# A minibinder along the edge of a plant leucine-rich repeat protein

We start with a 70-residue minibinder, whose target is a leucine-rich repeat-containing N-terminal plant-type domain-containing protein from rosids.

Here is the target: MNLAVSYTFVLTTYVVFNLIFGLSSTMPVHSSYQIKVFFPEERDALMQIRDSVSSTLDLHGNWTGPPCNQNLGRWAGIICSNWHVVGLVLEGIQLTGSLPPTFLQNISFLANLSFRNNSIYGPLPNLSNLVSLESVFFSYNRFTGPIPSEYIELPNLKQLELQQNYLDGEIPPFDQPTLTLFQCVL

And here is the starting design: MKIFLILKRKDGKSQYIVSARKGDEVKVLFDKKYDKPLKPSDIKITRDGDNVYVTLEGKRYRYDLRELDL

Nobody has measured binding here; every structure and outcome comes from a prediction model.

The binder lays its first strand alongside the target's strand Leu181 to Val185. Binder residues Ile3, Leu5, Leu7 and Arg9 make backbone hydrogen bonds with target residues Leu186, Cys184, Phe182 and Thr180, respectively. Nearby, the binder's loop of Lys39, Pro40 and Ser41 rests on the target's loop around Phe174. We compare each mutant with the incumbent, the best design so far, and every substitution is in the binder.

## The paired strands

We begin with K2M+L7I, which by the model is less likely to bind than the start. In the incumbent, Lys2 only grazes the target's Gln164 and Val185, while Leu7 pairs with its Phe182. The mutant has no reliable placement, and we cannot tell which substitution is responsible.

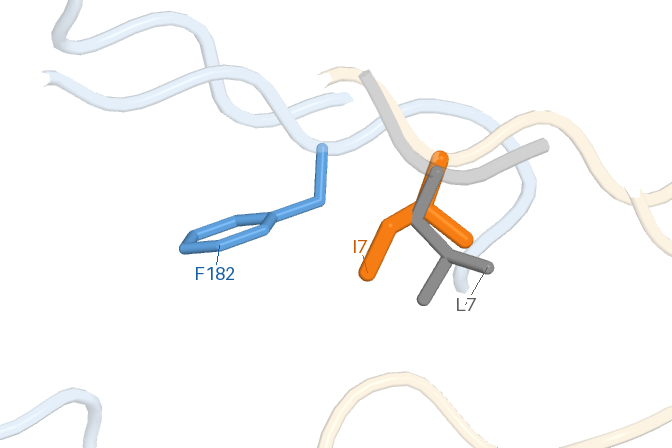
L7I near the target's Phe182, with the old side chain in gray, the new one in orange and target residues in blue. In every panel, a dashed line is a polar contact in that particular model; the discussion ignores those that don't recur across predictions.

With L7M alone, the predicted chance of binding is about the same. Methionine keeps the backbone bond and adds side-chain contact with the target's Phe182, and binder Lys8 now touches target Leu181. But binder Arg21 loses its hydrogen bond to target Tyr140, so gains and losses may cancel. The incumbent stays.

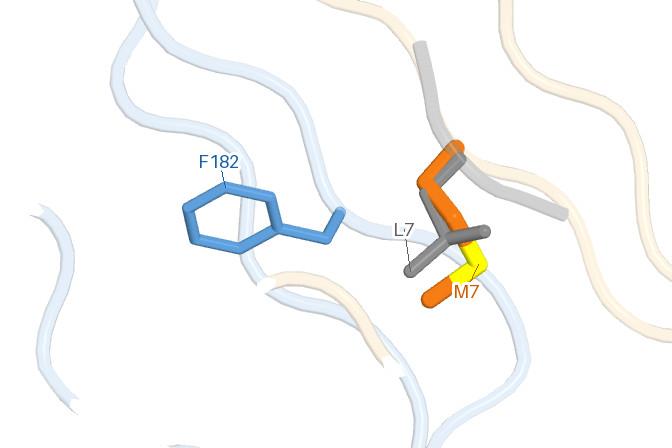
L7M beside the target's Phe182.

F4D is more likely to bind, the model says, and becomes the incumbent. Phe4 lies against the target's Gln163, Gln164 and Val185, whereas aspartate hydrogen-bonds to Gln164. A carboxylate plausibly suits a glutamine-lined patch better than an aromatic ring does. The gain comes even though Arg21 again lets go of Tyr140.

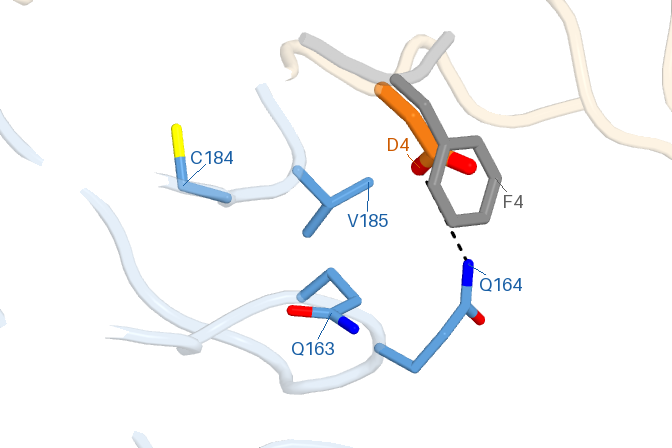
F4D among the target's Gln163, Gln164, Cys184 and Val185.

## The target's loop, from Ile171 to Thr180

R9V makes binding far less likely in the model. Arg9 pairs with the target's Thr180 and also reaches its side chain to the backbone of Gln176. Valine keeps the pairing and leans on Thr180, but its side chain cannot hydrogen-bond. Despite new contacts elsewhere, a nonpolar group seems a poor match for this stretch of loop.

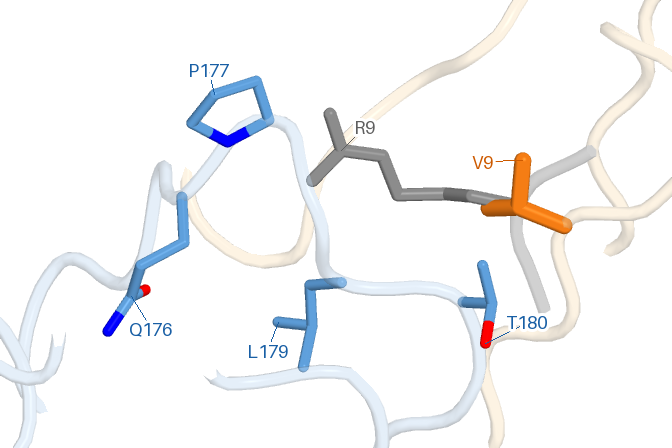
R9V with target residues Gln176, Pro177, Leu179 and Thr180.

For S41M, predicted binding is also much less likely. Ser41 just brushes the target's Ile171, Pro172 and Pro173, which might look like room to fill. Yet with methionine the model cannot settle on an arrangement, so perhaps the position needs to stay small.

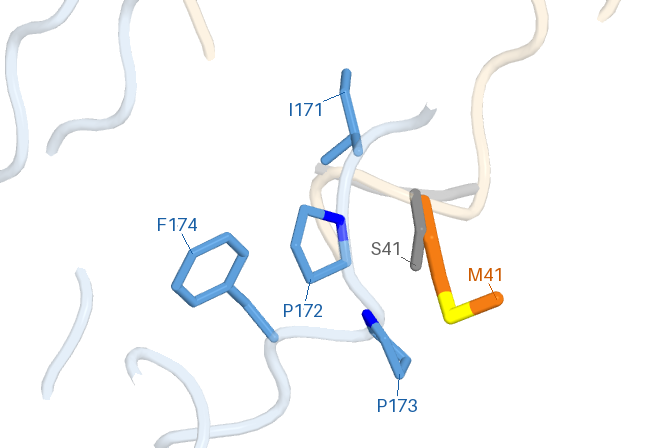
S41M facing the target's loop from Ile171 to Phe174.

Next door, P40E sharply lowers the modelled likelihood of binding. Pro40 nestles against the target's Phe174, Leu179 and Phe182, and the mutant has no dependable position on the target. Glutamate brings a charge to a hydrophobic patch and removes proline's restraint on the backbone; either could hurt.

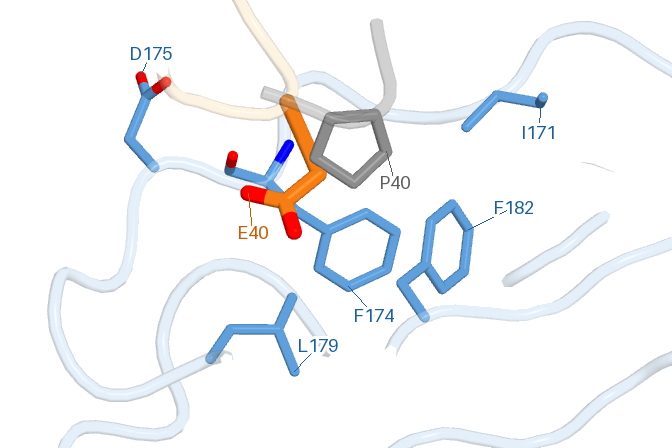
P40E amid the target's Ile171, Phe174, Asp175, Leu179 and Phe182.

The opposite charge, P40K, is likewise far less likely to bind, by the model. Lysine keeps contact with both target phenylalanines, trades Leu179 for Ile171, and bonds through its backbone to Asp175. With both charges faring badly, I infer that the patch prefers proline's compact, nonpolar ring.

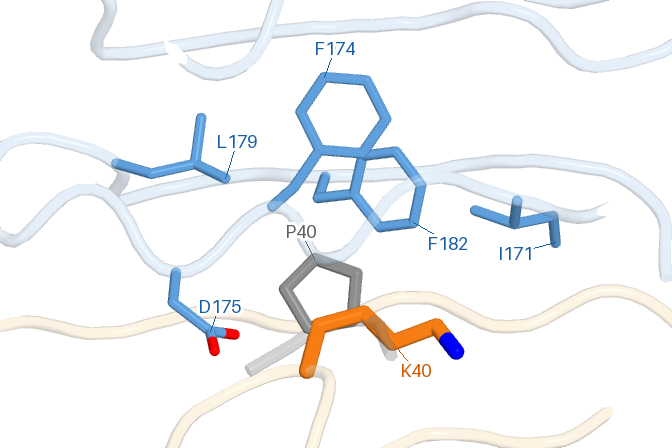
P40K with the target's Ile171, Phe174, Asp175, Leu179 and Phe182.

K2L+R9Y comes out much less likely to bind in the prediction. In the incumbent, Lys2 rests on the target's Val185 and Arg9 ties into Gln176 and Thr180. The mutant gives no trustworthy complex, so we cannot see what happens to those contacts or divide the blame.

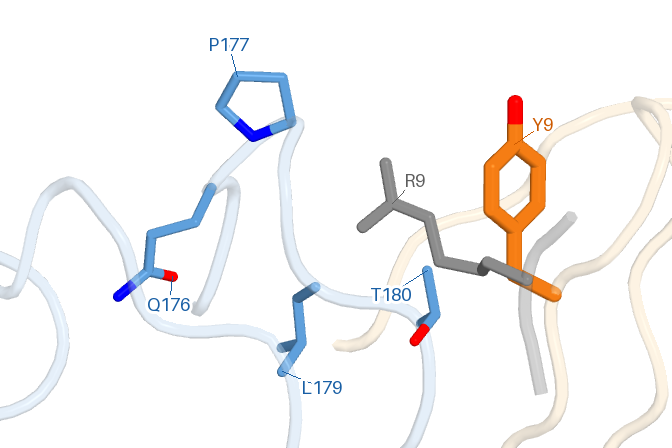
R9Y near the target's Gln176, Pro177, Leu179 and Thr180.

The model also rates R9H+K39Y far less likely to bind. This pair replaces both Arg9 and Lys39, which lies against the target's Phe174 and Asp175. Two long, flexible, positive side chains become rings beside the same target loop. The placement is uncertain, and either change could be the cause.

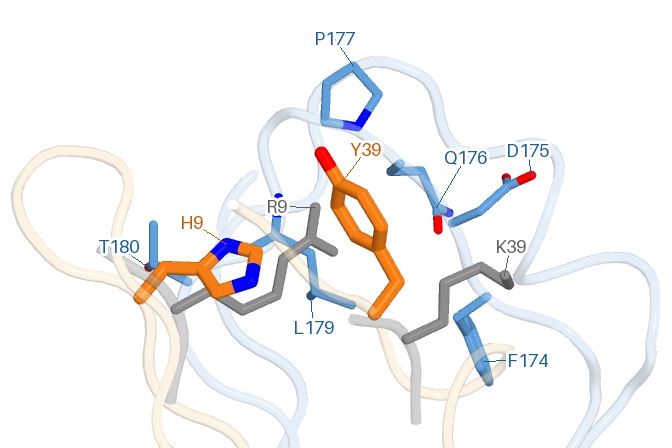
R9H+K39Y along the target's loop from Phe174 to Thr180.

With R9L, the computed chance of binding falls steeply. Leucine preserves the backbone bond to the target's Thr180 and touches Leu179, but the bond to Gln176 is gone. As with valine, hydrophobic contact appears to be a poor replacement for a polar side chain here.

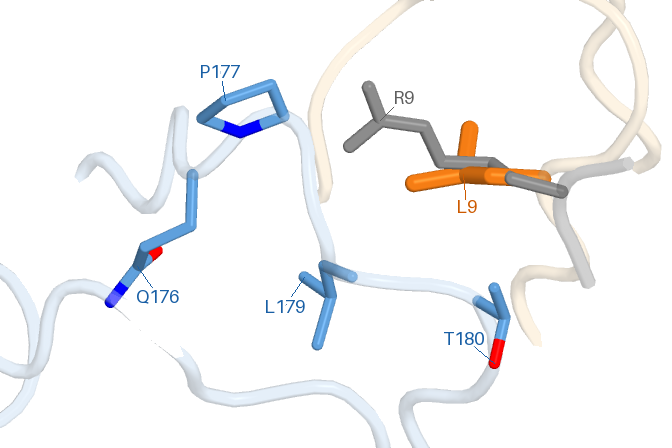
R9L beside the target's Gln176, Pro177, Leu179 and Thr180.

## Backbone pairing and the loop beside it

I3L+L7P is predicted to be far less likely to bind. Ile3 and Leu7 pair with the target's Leu186 and Phe182, and the mutant finds no convincing fit. Proline lacks an amide hydrogen and tends to disrupt strands, which makes it the natural suspect, though neither substitution is tested alone.

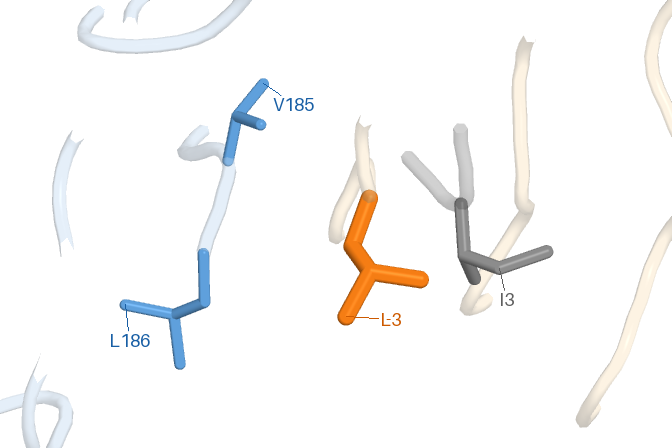
I3L next to the target's Val185 and Leu186.

S41T leaves the design much less likely to bind, according to the model. Threonine turns serine's glancing touch into real contact with the target's Ile171, while binder Leu5 loses its packing against target Cys184. One added methyl may shift how the binder sits, but these contacts hardly explain so large a drop.

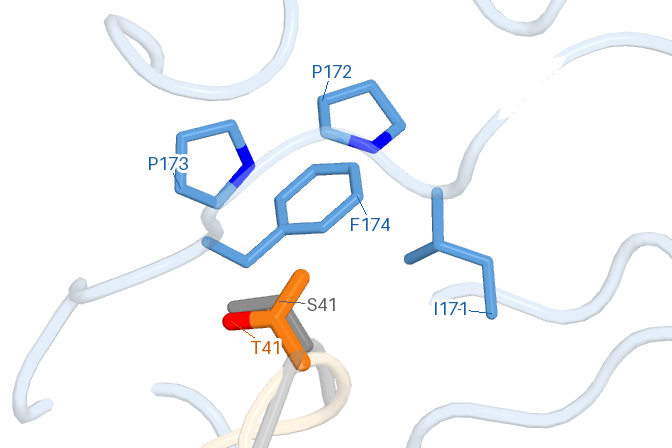
S41T against the target's Ile171, Pro172, Pro173 and Phe174.

For S41K, too, the model makes binding far less likely. Where serine has little contact, lysine lies against the target's Pro173 and Asp175, pairs with the backbone of Phe174, and forms a salt bridge with Asp175. Those contacts look attractive and do not explain the result. What methionine, threonine and lysine share is that all are larger than serine.

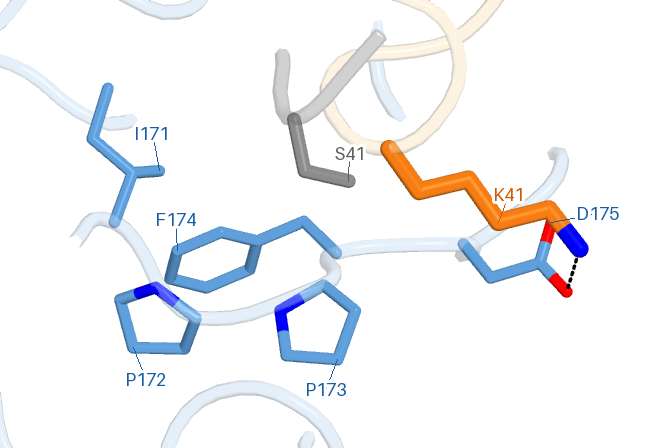
S41K with the target's loop from Ile171 to Asp175.

K2Y+R9L brings a large fall in the predicted likelihood of binding. It replaces Lys2 at the target's Val185 and Arg9 at its Gln176, and the model cannot place the mutant with confidence. R9L does badly by itself, so we learn little about tyrosine at position 2.

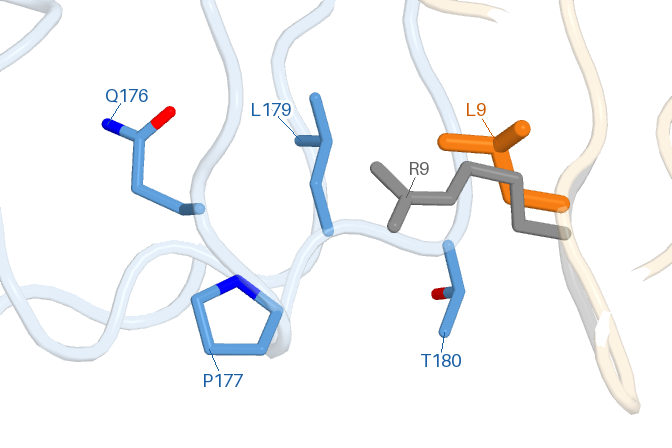
R9L near target residues Gln176, Pro177, Leu179 and Thr180.

## Around Phe182 and Thr180

I6L+L7Y is more likely to bind, by the model, and takes over as the incumbent, carrying F4D with it. Leu6 touches the target's Gln183 just as isoleucine does. Tyr7 keeps the backbone bond to Phe182 and adds packing against Thr180 and Phe182, while binder Arg9 switches from the backbone of Gln176 to that of Pro177 and Leu179. The broad ring may cover this surface better, but the credit belongs to the pair.

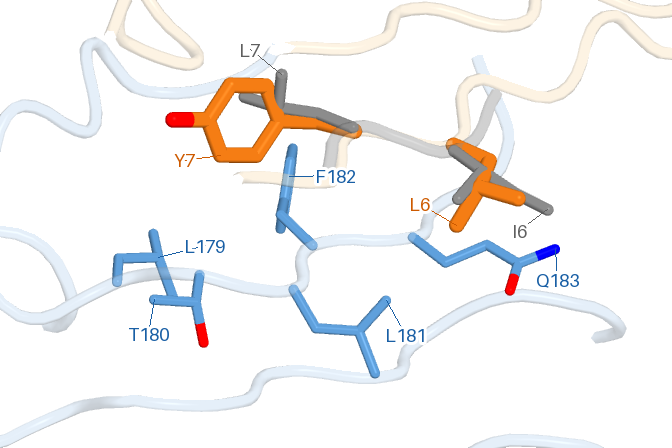
L7Y and I6L along the target's residues Leu179 to Gln183.

Adding L5F raises the modelled chance of binding again, and this mutant becomes the incumbent. Leu5 at this stage touches the target's Phe182 and pairs with Cys184. Phenylalanine does both and also restores the packing on Cys184 that the previous step gave up. Binder Lys8 gains target Leu181, although Pro40 loses Phe182. The larger ring probably fills this hydrophobic spot more fully.

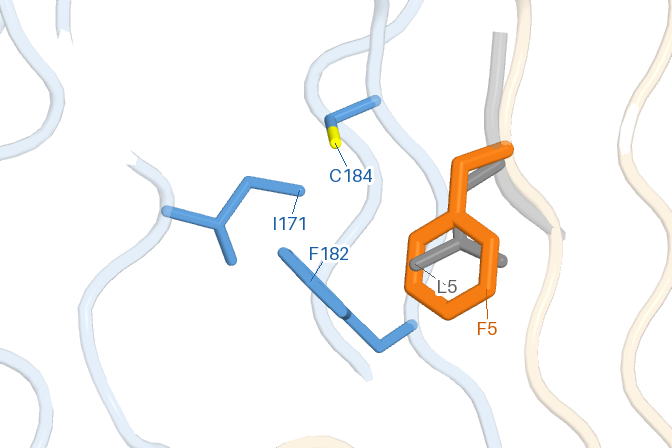
L5F with the target's Ile171, Phe182 and Cys184.

R9D leaves the predicted likelihood of binding essentially unchanged, so the incumbent stands. Aspartate keeps the backbone bond to the target's Thr180 and rests against it, but gives up arginine's bonds to Pro177 and Leu179. Binder Ser41 also loses a hydrogen bond to target Asp175, while Phe5, Tyr7 and Pro40 gain hydrophobic contacts that may compensate. So arginine is not indispensable in this background. Polarity may matter more than charge, though valine and leucine were tried only on an earlier design.

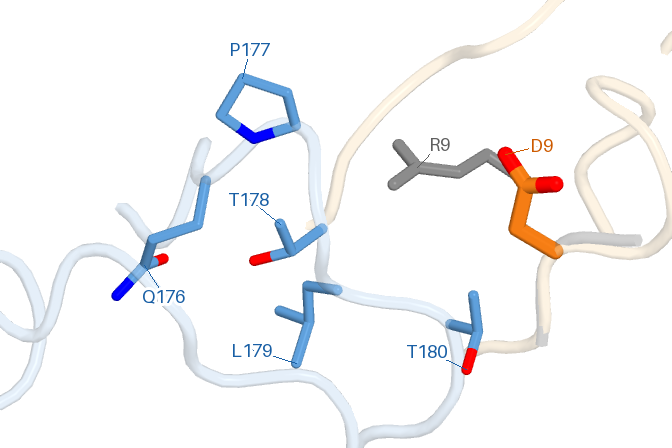
R9D beside the target's loop from Gln176 to Thr180.

## What this surface asks of a binder

The best design overall carries F4D+L5F+I6L+L7Y. By the model it is far more likely to bind than the start, and its interface is predicted with confidence.

Here is its sequence: MKIDFLYKRKDGKSQYIVSARKGDEVKVLFDKKYDKPLKPSDIKITRDGDNVYVTLEGKRYRYDLRELDL

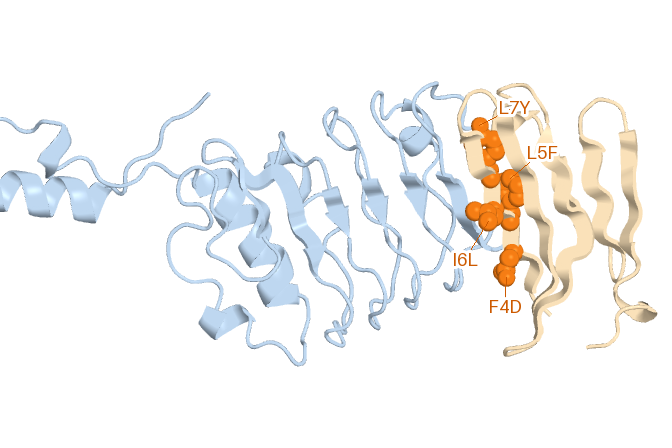
The whole final complex, with the target in pale blue, the binder in pale orange and side chains that differ from the start as orange spheres.

The predictions favor an unbroken binder strand, with positions 3, 5, 7 and 9 hydrogen-bonded to the target's backbone from Leu186 to Thr180. They favor phenylalanine at 5, over the target's Phe182 and Cys184, and tyrosine at 7, over Thr180 and Phe182, the latter tested only together with leucine at 6. Aspartate is preferred to phenylalanine at 4, although its bond to Gln164 is not among the final contacts. Position 9 does well with arginine, and aspartate is tolerated in the final background.

In the binder's loop, the predictions favor proline at 40, against the target's Phe174, and a small serine at 41, which ends up hydrogen-bonded to Phe174 and Asp175. They argue against valine or leucine at 9, a charge at 40, extra bulk at 41, and probably proline within the paired strand.